Interviewer: The target is a coil containing protein from unclassified Caudoviricetes.

Its sequence is: METPKLPIHYRYYDTVCQTGVVIVEQKFYPIRETPCFYFVLGEFDYKLHVAGNDRSHHAKRVGKNSTRSKCYPTKELALNSFLIRKRKQAIHAKRALKQTEIILTNEELIKPENFKRVYGSKEVMIPAESHVSNNFVFD

The starting minibinder is: GKEIPQKEFERQFDRFAKSFEDMQDDGASRDDKLAAYDRLAAKFAGYENSPVATYIDLFYEVQFQ

Computed backbone of the complex, before any changes:
């Protein structure tokens, strides 16, 4: 019986162009396998590798059962990983925006004379932050 | 032209490739990625040893074609 072919791995990312947001598919090519891992090269490194320029030291080690991998052996797994990354990115961006808005709506408190030394640092506190934060979560 | 040892060029190229991957993962636009590539190509303009042109041209082909 022939040995199974090693699976191509996939990763998706997005980028902005003039006409909108584009989601791009990357391929990673397996060059070696162990019982628990694949060792894969991206397309650039793979093309050099098969042309005789040994790129084995650039191979990424991918756990066969990993759920936190850079790339995955099926498009469906890779797309799911991409969407999870985007959901996490959206949460971070929303929190960063909220923090920025709190600062900008309290600019009158942000003056040099309001910074007080608090053990090792000069700080100013916007005093409604903790109560407002709890209410924001449930409003 | 200029010459650079292949191992030293590969070290500098690999640093660039890692940085490029990081900016891509951070959502950089196509124009920003192209500007980064153009800076790399300009940095190594005039080098004529074989790995320089091959790596730079192949990288463009893979990333932008």
């Amino acid at each position: 019986m022939e040995t199974p072919k090693l699976p191509i791995h996939y990763r998706y990312y997005d980028t902005v162009c003039q006409t909108g947001v584009v989601i791009v598919e990357q391929k990673f090519y397996p060059i070696r396998e162990t019982p628990c891992f694949y060792f894969v090269l991206g397309e650039f490194d793979y093309k050099l590798h098969v042309a005789g320029n040994d790129r084995s030291h650039h191979a990424k080690r991918v756990g066969k059962n990993s759920t936190r991998s850079k790339c995955y052996p099926t498009k469906e797994l890779a797309l799911n990983s991409f969407l999870i990354r985007k959901r996490k990115q959206a949460i971070h961006a929303k929190r960063a925006l909220k923090q920025t808005e709190i600062i900008l709506t309290n600019e009158e408190l942000i003056k040099p004379e309001n910074f007080k030394r608090v053990y090792g640092s000069k700080e100013v506190m916007i005093p409604a932050e903790s109560h407002v934060s709890n209410n924001f979560v449930f409003d | 032209g200029k010459e650079i040892p292949q191992k030293e060029f590969e070290r500098q190229f690999d640093r660039f490739a890692k940085s490029f991957e990081d900016m891509q993962d951070d959502g950089a636009s196509r124009d920003d990625k192209l500007a980064a590539y153009d800076r790399l190509a300009a940095k190594f303009a005039g080098y004529e040893n074989s790995p320089v042109a091959t790596y730079i041209d192949l990288f463009y082909e893979v990333q932008f074609q």

Designer: Every structure and binding outcome here is a computational prediction, and none comes from an assay.

Interviewer: Should the F13S+Y55L variant bind worse than the starting design?

Designer: Yes, it is predicted to bind far worse. The binder's Phe13 and Tyr55 originally rest against target Phe44, with Tyr55 also meeting target Leu48 and hydrogen-bonding to Asn53 and Arg55. The variant has no reliable placement. Removing both rings probably strips away hydrophobic packing, though their effects can't be separated.

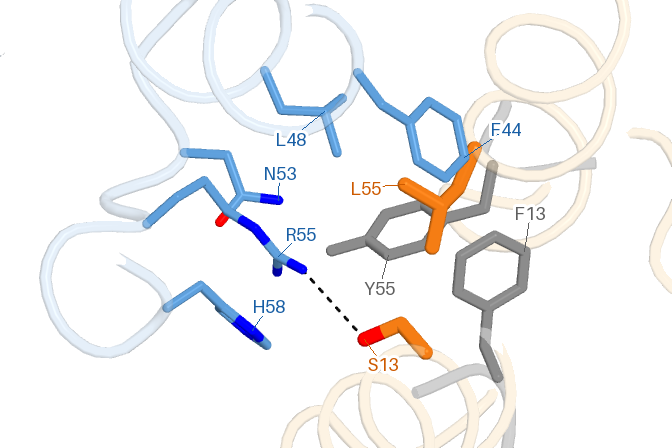
F13S+Y55L near target Phe44, Leu48 and Arg55, with old side chains gray, new ones orange and target residues blue. Only one of the repeated predictions is pictured each time, with dashes for its possible hydrogen bonds; the text goes by what most predictions agree on, which may be fewer bonds.

Interviewer: Is binding better after S29L, or not?

Designer: Not better; the prediction is far worse. Ser29, in a binder loop, sits against target Val16, and with leucine no convincing complex emerges. The turn may lack room for a bulky side chain.

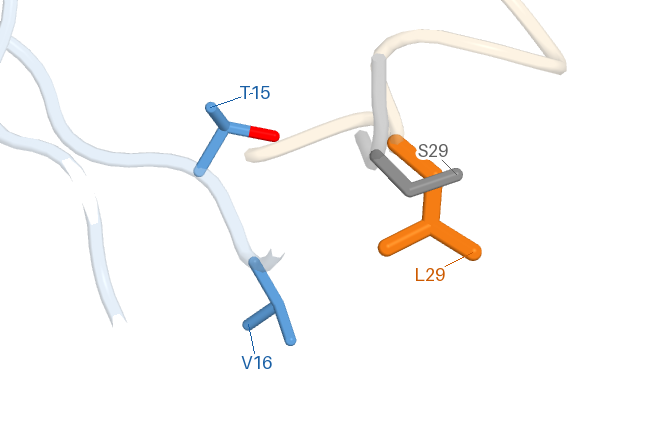
S29L beside target Thr15 and Val16.

Interviewer: Is the E10H variant a stronger binder?

Designer: No, it is computed to be weaker. Glu10, in the binder's first helix, grazes target Asn53 and Arg55, while histidine grazes only Arg55. Binder Asp14 also loses its hydrogen bond to target His58, so the cost may be indirect.

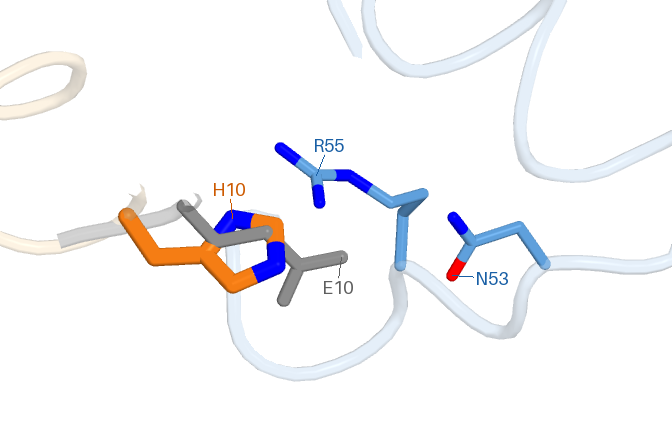
E10H beside target Asn53 and Arg55.

Interviewer: Could E10Q+S29N cost the binder some grip?

Designer: Yes, the predicted grip loosens greatly. The edits remove a charge near target Arg55 and enlarge the loop residue against target Val16. Either could matter, and the pose is too uncertain to show new contacts.

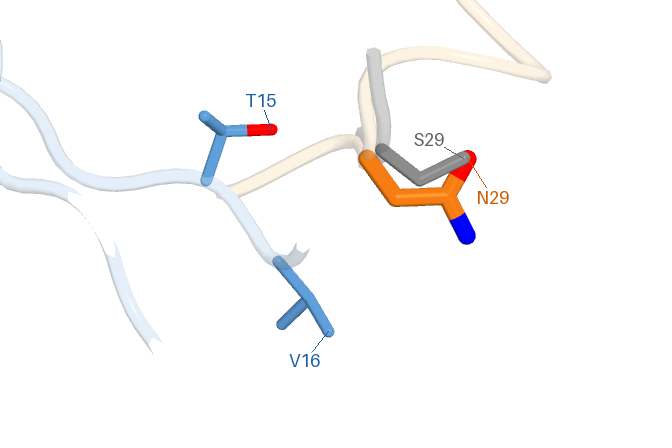
S29N beside target Thr15 and Val16.

Interviewer: Does the E21R variant bind more tightly?

Designer: No, modelled binding is much weaker. Glu21, in the binder's first helix, forms a salt bridge with target Lys70, and the arginine variant finds no dependable pose. Repulsion between positive charges is a plausible cause.

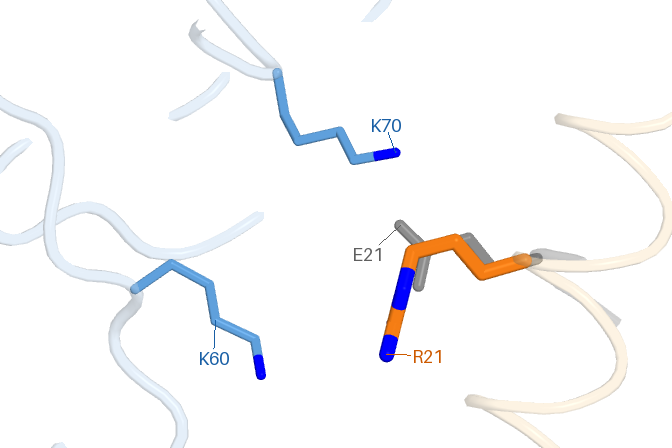
E21R near target Lys60 and Lys70.

Interviewer: Should we expect E10Y to bind worse than the baseline?

Designer: Yes, it is predicted to be worse. Tyrosine loses glutamate's faint contacts, and binder Asp14 loses its salt bridge to target Arg55 and hydrogen bond to His58. A new backbone hydrogen bond between binder Asp25 and target Gln89 apparently doesn't compensate.

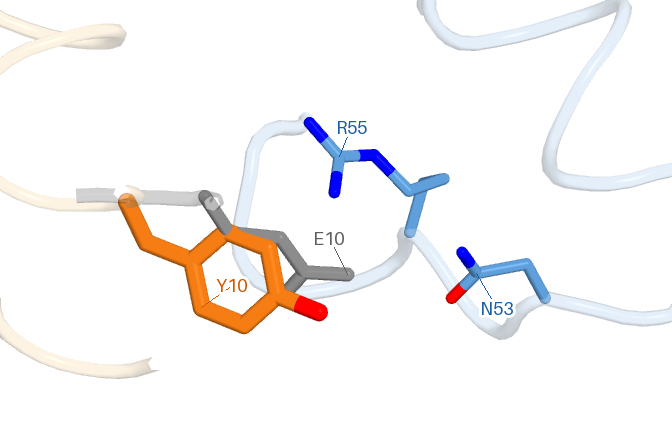
E10Y near target Asn53 and Arg55.

Interviewer: Is binding better after F13R+F59Y, or not?

Designer: It's far worse in the prediction. Both binder phenylalanines lie against target Phe44, and the variant can't be placed with confidence. I suspect the charge entering a hydrophobic patch, but this pair doesn't isolate it.

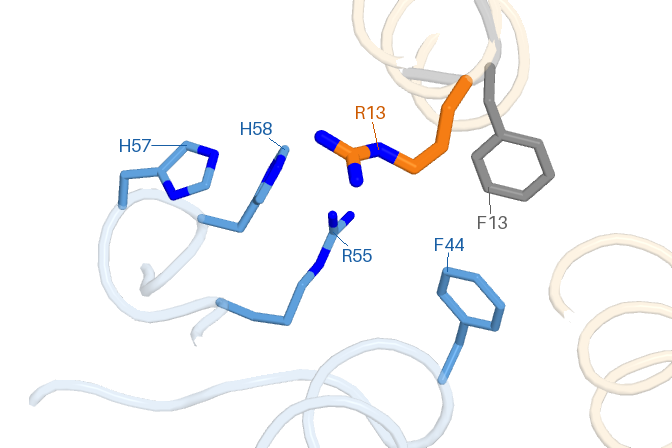
F13R laid onto the earlier design's pose, near target Phe44, Arg55, His57 and His58.

Interviewer: Is the L40V+Y55W variant a stronger binder?

Designer: Yes, it is predicted to be stronger, and it becomes the baseline. In the binder's third helix, Trp55 gives up tyrosine's hydrogen bonds but keeps packing against target Phe44 and Leu48, and now lies against Arg55. Position 40, in the second helix, makes no lasting target contact either way. The broader ring may help, though an internal effect of Val40 remains possible.

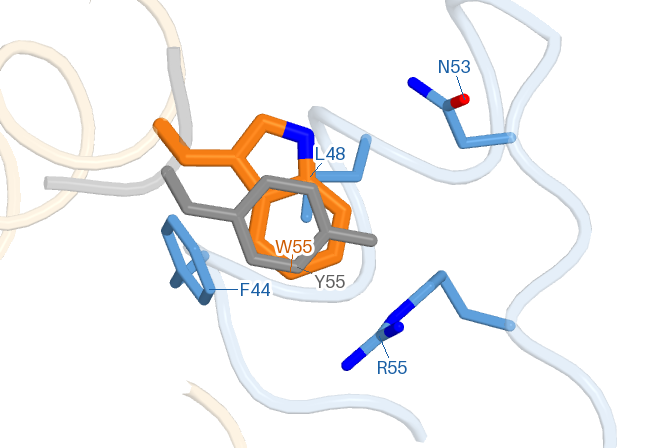
Y55W among target Phe44, Leu48, Asn53 and Arg55.

Interviewer: Could Q24E+D25N loosen the grip?

Designer: Yes, the computed grip loosens sharply. Late in the binder's first helix, position 24 trades its packing and hydrogen bond with target Tyr13 for a hydrogen bond to Gln26. Position 25 trades salt bridges with target Arg11 and Lys70 for a hydrogen bond to Arg11. Binder Ser29 and Arg30 also lose their hold on the target's Thr15–Val16 stretch, suggesting these neighbouring contacts depend on one another.

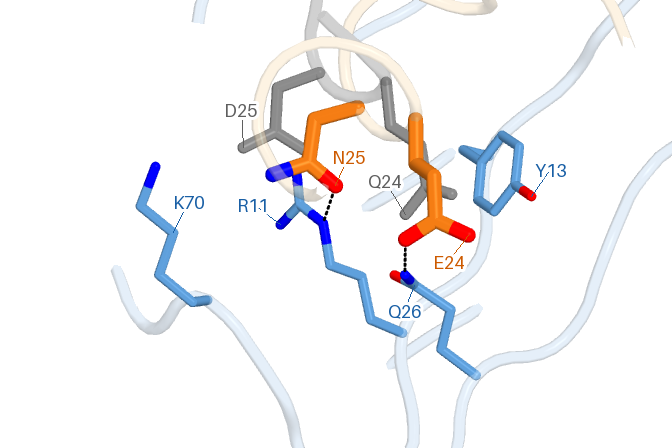
Q24E+D25N with target Arg11, Tyr13, Gln26 and Lys70.

Interviewer: Does R30N+V62E bind more tightly than the baseline?

Designer: No, predicted binding is far weaker, with no trustworthy pose. In the baseline, binder Arg30 makes backbone hydrogen bonds with target Thr15 and Val16, while binder Val62 meets target Glu43 and Phe44. Glutamate could repel Glu43, and asparagine could unsettle the backbone pairing.

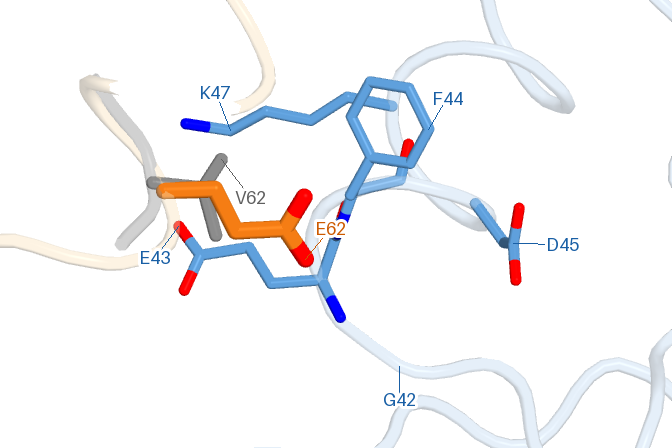
V62E laid onto the earlier design's pose, near target Glu43, Phe44, Asp45 and Lys47.

Interviewer: In deciding what to keep, should we expect L58Y+F59W to bind worse?

Designer: Yes, far worse by prediction. In the binder's third helix, Leu58 nestles against target Phe44, Lys47 and Leu48, and Phe59 against Phe44. Enlarging both leaves no reliable arrangement, perhaps through crowding.

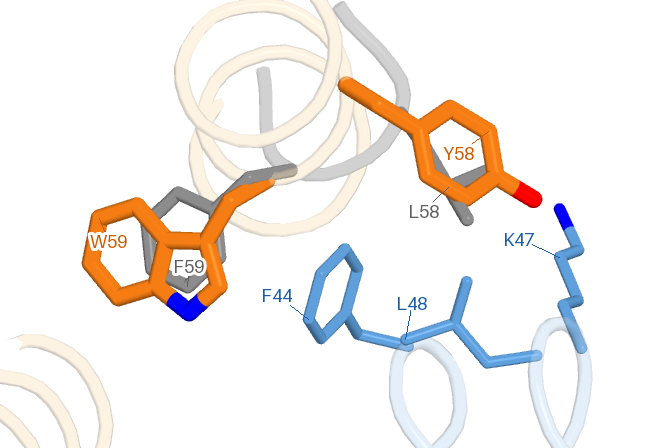
L58Y+F59W beside target Phe44, Lys47 and Leu48.

Interviewer: Is binding better after E21D+F59Y, or not?

Designer: Not better; predicted binding is about the same, so the baseline stays. Binder Glu21, now paired with target Lys60, loses that salt bridge when shortened, while Tyr59 preserves the packing on target Phe44. The bridge may be dispensable, or the edits may offset each other.

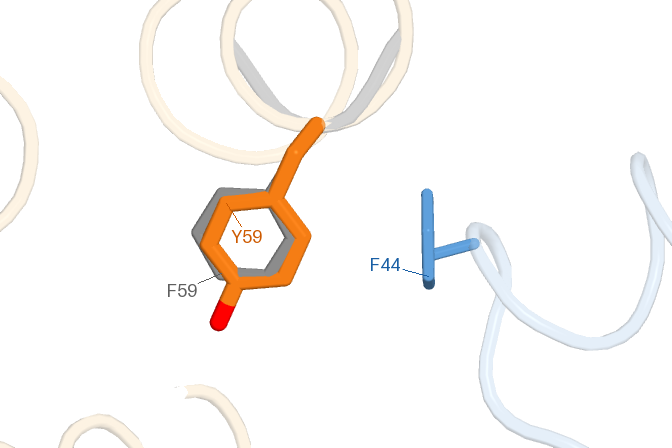
F59Y beside target Phe44.

Interviewer: Is the D57N+F59Y variant stronger than the baseline?

Designer: Yes, stronger in the model, and both edits carry forward. Binder Tyr59 again meets target Phe44, while neither Asp57 nor Asn57 steadily contacts the target. The contacts don't explain the gain, and neither edit appears alone.

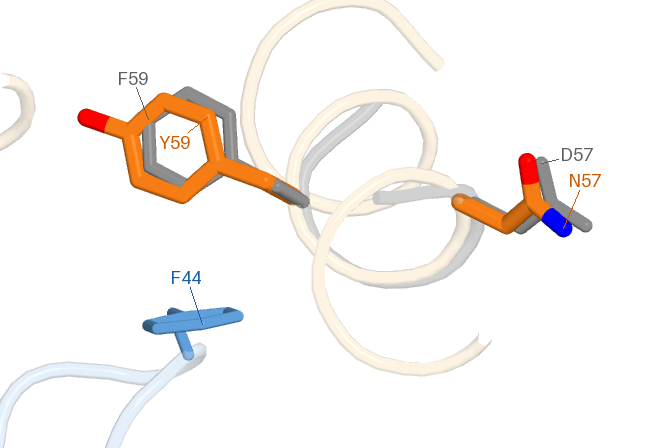
D57N+F59Y with target Phe44.

Interviewer: Could E21Q+A28I cost some grip?

Designer: Yes, the predicted grip is much looser. Binder Glu21 has no stable contact in this baseline, and glutamine only brushes target Gln26. Loop position 28 keeps its backbone hydrogen bond to target Thr15, but binder Asp25 loses its salt bridge with target Arg11. That loss may contribute, whichever edit causes it.

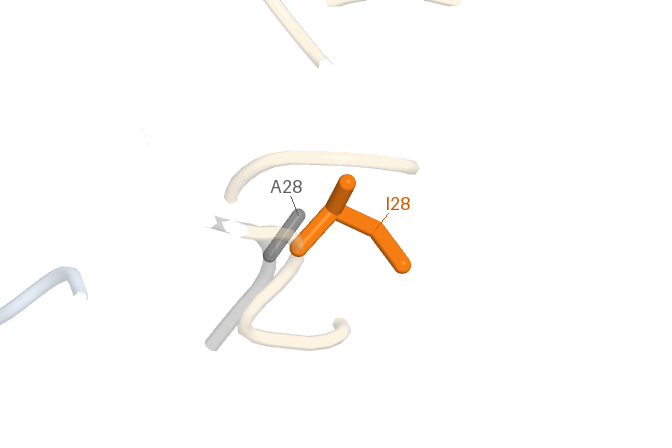
A28I, with no target residue close enough to be drawn.

Interviewer: Does the Q24R variant bind more tightly?

Designer: No, it is expected to bind far more weakly. Arginine still lies against target Tyr13 but lacks glutamine's hydrogen bond, and binder Arg30 loses its backbone bonds to target Thr15 and Val16. Gln24 seems to help align the binder along this strand.

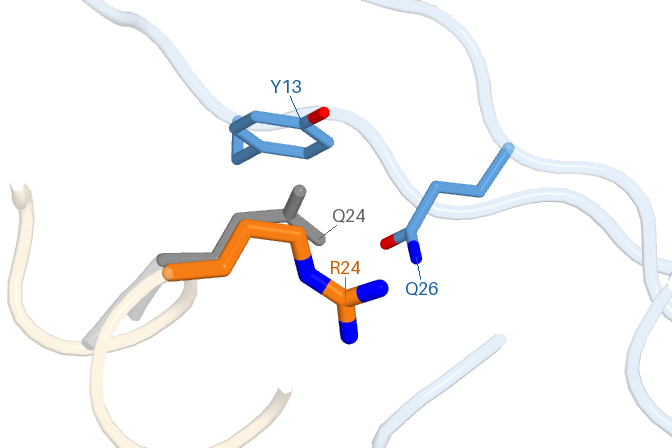
Q24R beside target Tyr13 and Gln26.

Interviewer: Should E10Q+K33R bind worse than the baseline?

Designer: Yes, the prediction is far worse. Binder position 10 loses its slight touch on target Arg55, while position 33, in the second helix, still skims target Tyr13 and Thr15. Losing the negative charge may matter, but these small contact changes hardly explain the drop.

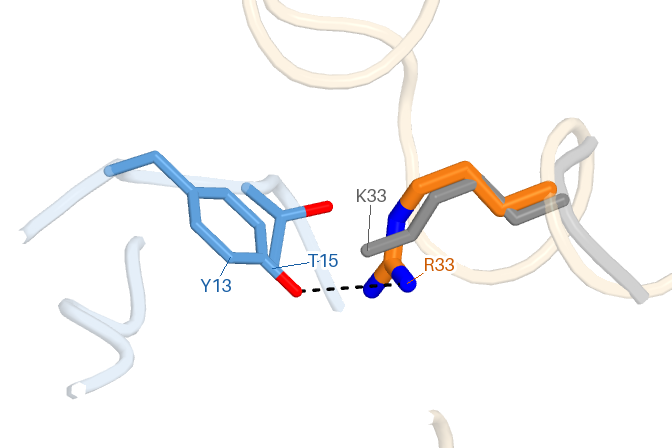
K33R near target Tyr13 and Thr15.

Interviewer: Is binding better after K33L, or not?

Designer: Better, yes, as predicted, and the edit is kept. Like lysine, leucine only skims target Tyr13 and Thr15. However, binder Gln24 gains a hydrogen bond to target Gln26, and binder Arg30 gains packing against target Thr15. An uncharged, shorter side chain may let its neighbours settle closer.

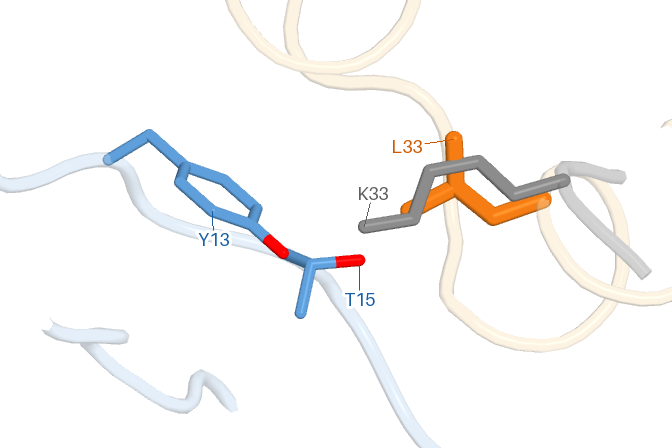
K33L near target Tyr13 and Thr15.

Interviewer: Which design is best overall?

Designer: The one carrying L40V+Y55W+D57N+F59Y+K33L. It is predicted to bind far better than the start, with a confidently modelled interface.

Its sequence is: GKEIPQKEFERQFDRFAKSFEDMQDDGASRDDLLAAYDRVAAKFAGYENSPVATWINLYYEVQFQ

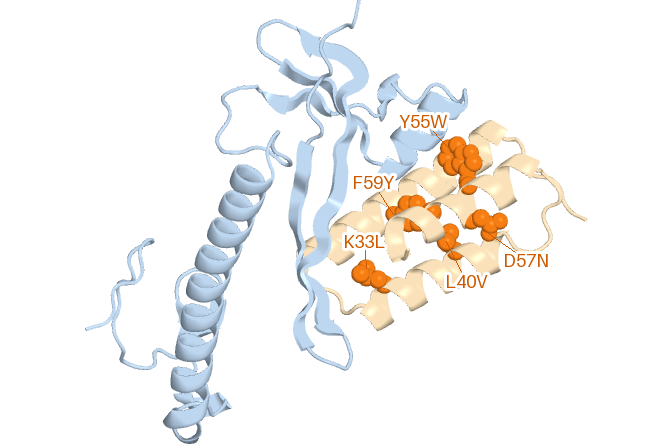
The final complex, with the target pale blue, the binder pale orange and side chains that differ from the start as orange spheres.

Interviewer: What does this target want from a binder?

Designer: The predictions favor hydrophobic cover around target Phe44 and Leu48, supplied by binder Phe13, Trp55, Leu58, Tyr59 and Val62. That means aromatic rings at 13, 55 and 59, and aliphatic side chains at 58 and 62. Beside this patch, the binder's acidic Asp14 engages target Arg55 and His58.

Along the target's strands, they favor the amide of binder Gln24 against Tyr13 and Gln26, and the acid of binder Asp25 between target Arg11 and the nearby Lys70. Binder Ala28, a small Ser29 and Arg30 hold target Thr15 and Val16, largely through backbone hydrogen bonds, and leucine is preferred to lysine at binder position 33.

They disfavor replacing binder Glu10, Gln24 or Ser29 with the residues tried, or putting arginine at 21. Adding charge at 13 or 62, or enlarging 58 and 59 together, also looks unfavorable, though that evidence comes only from paired edits.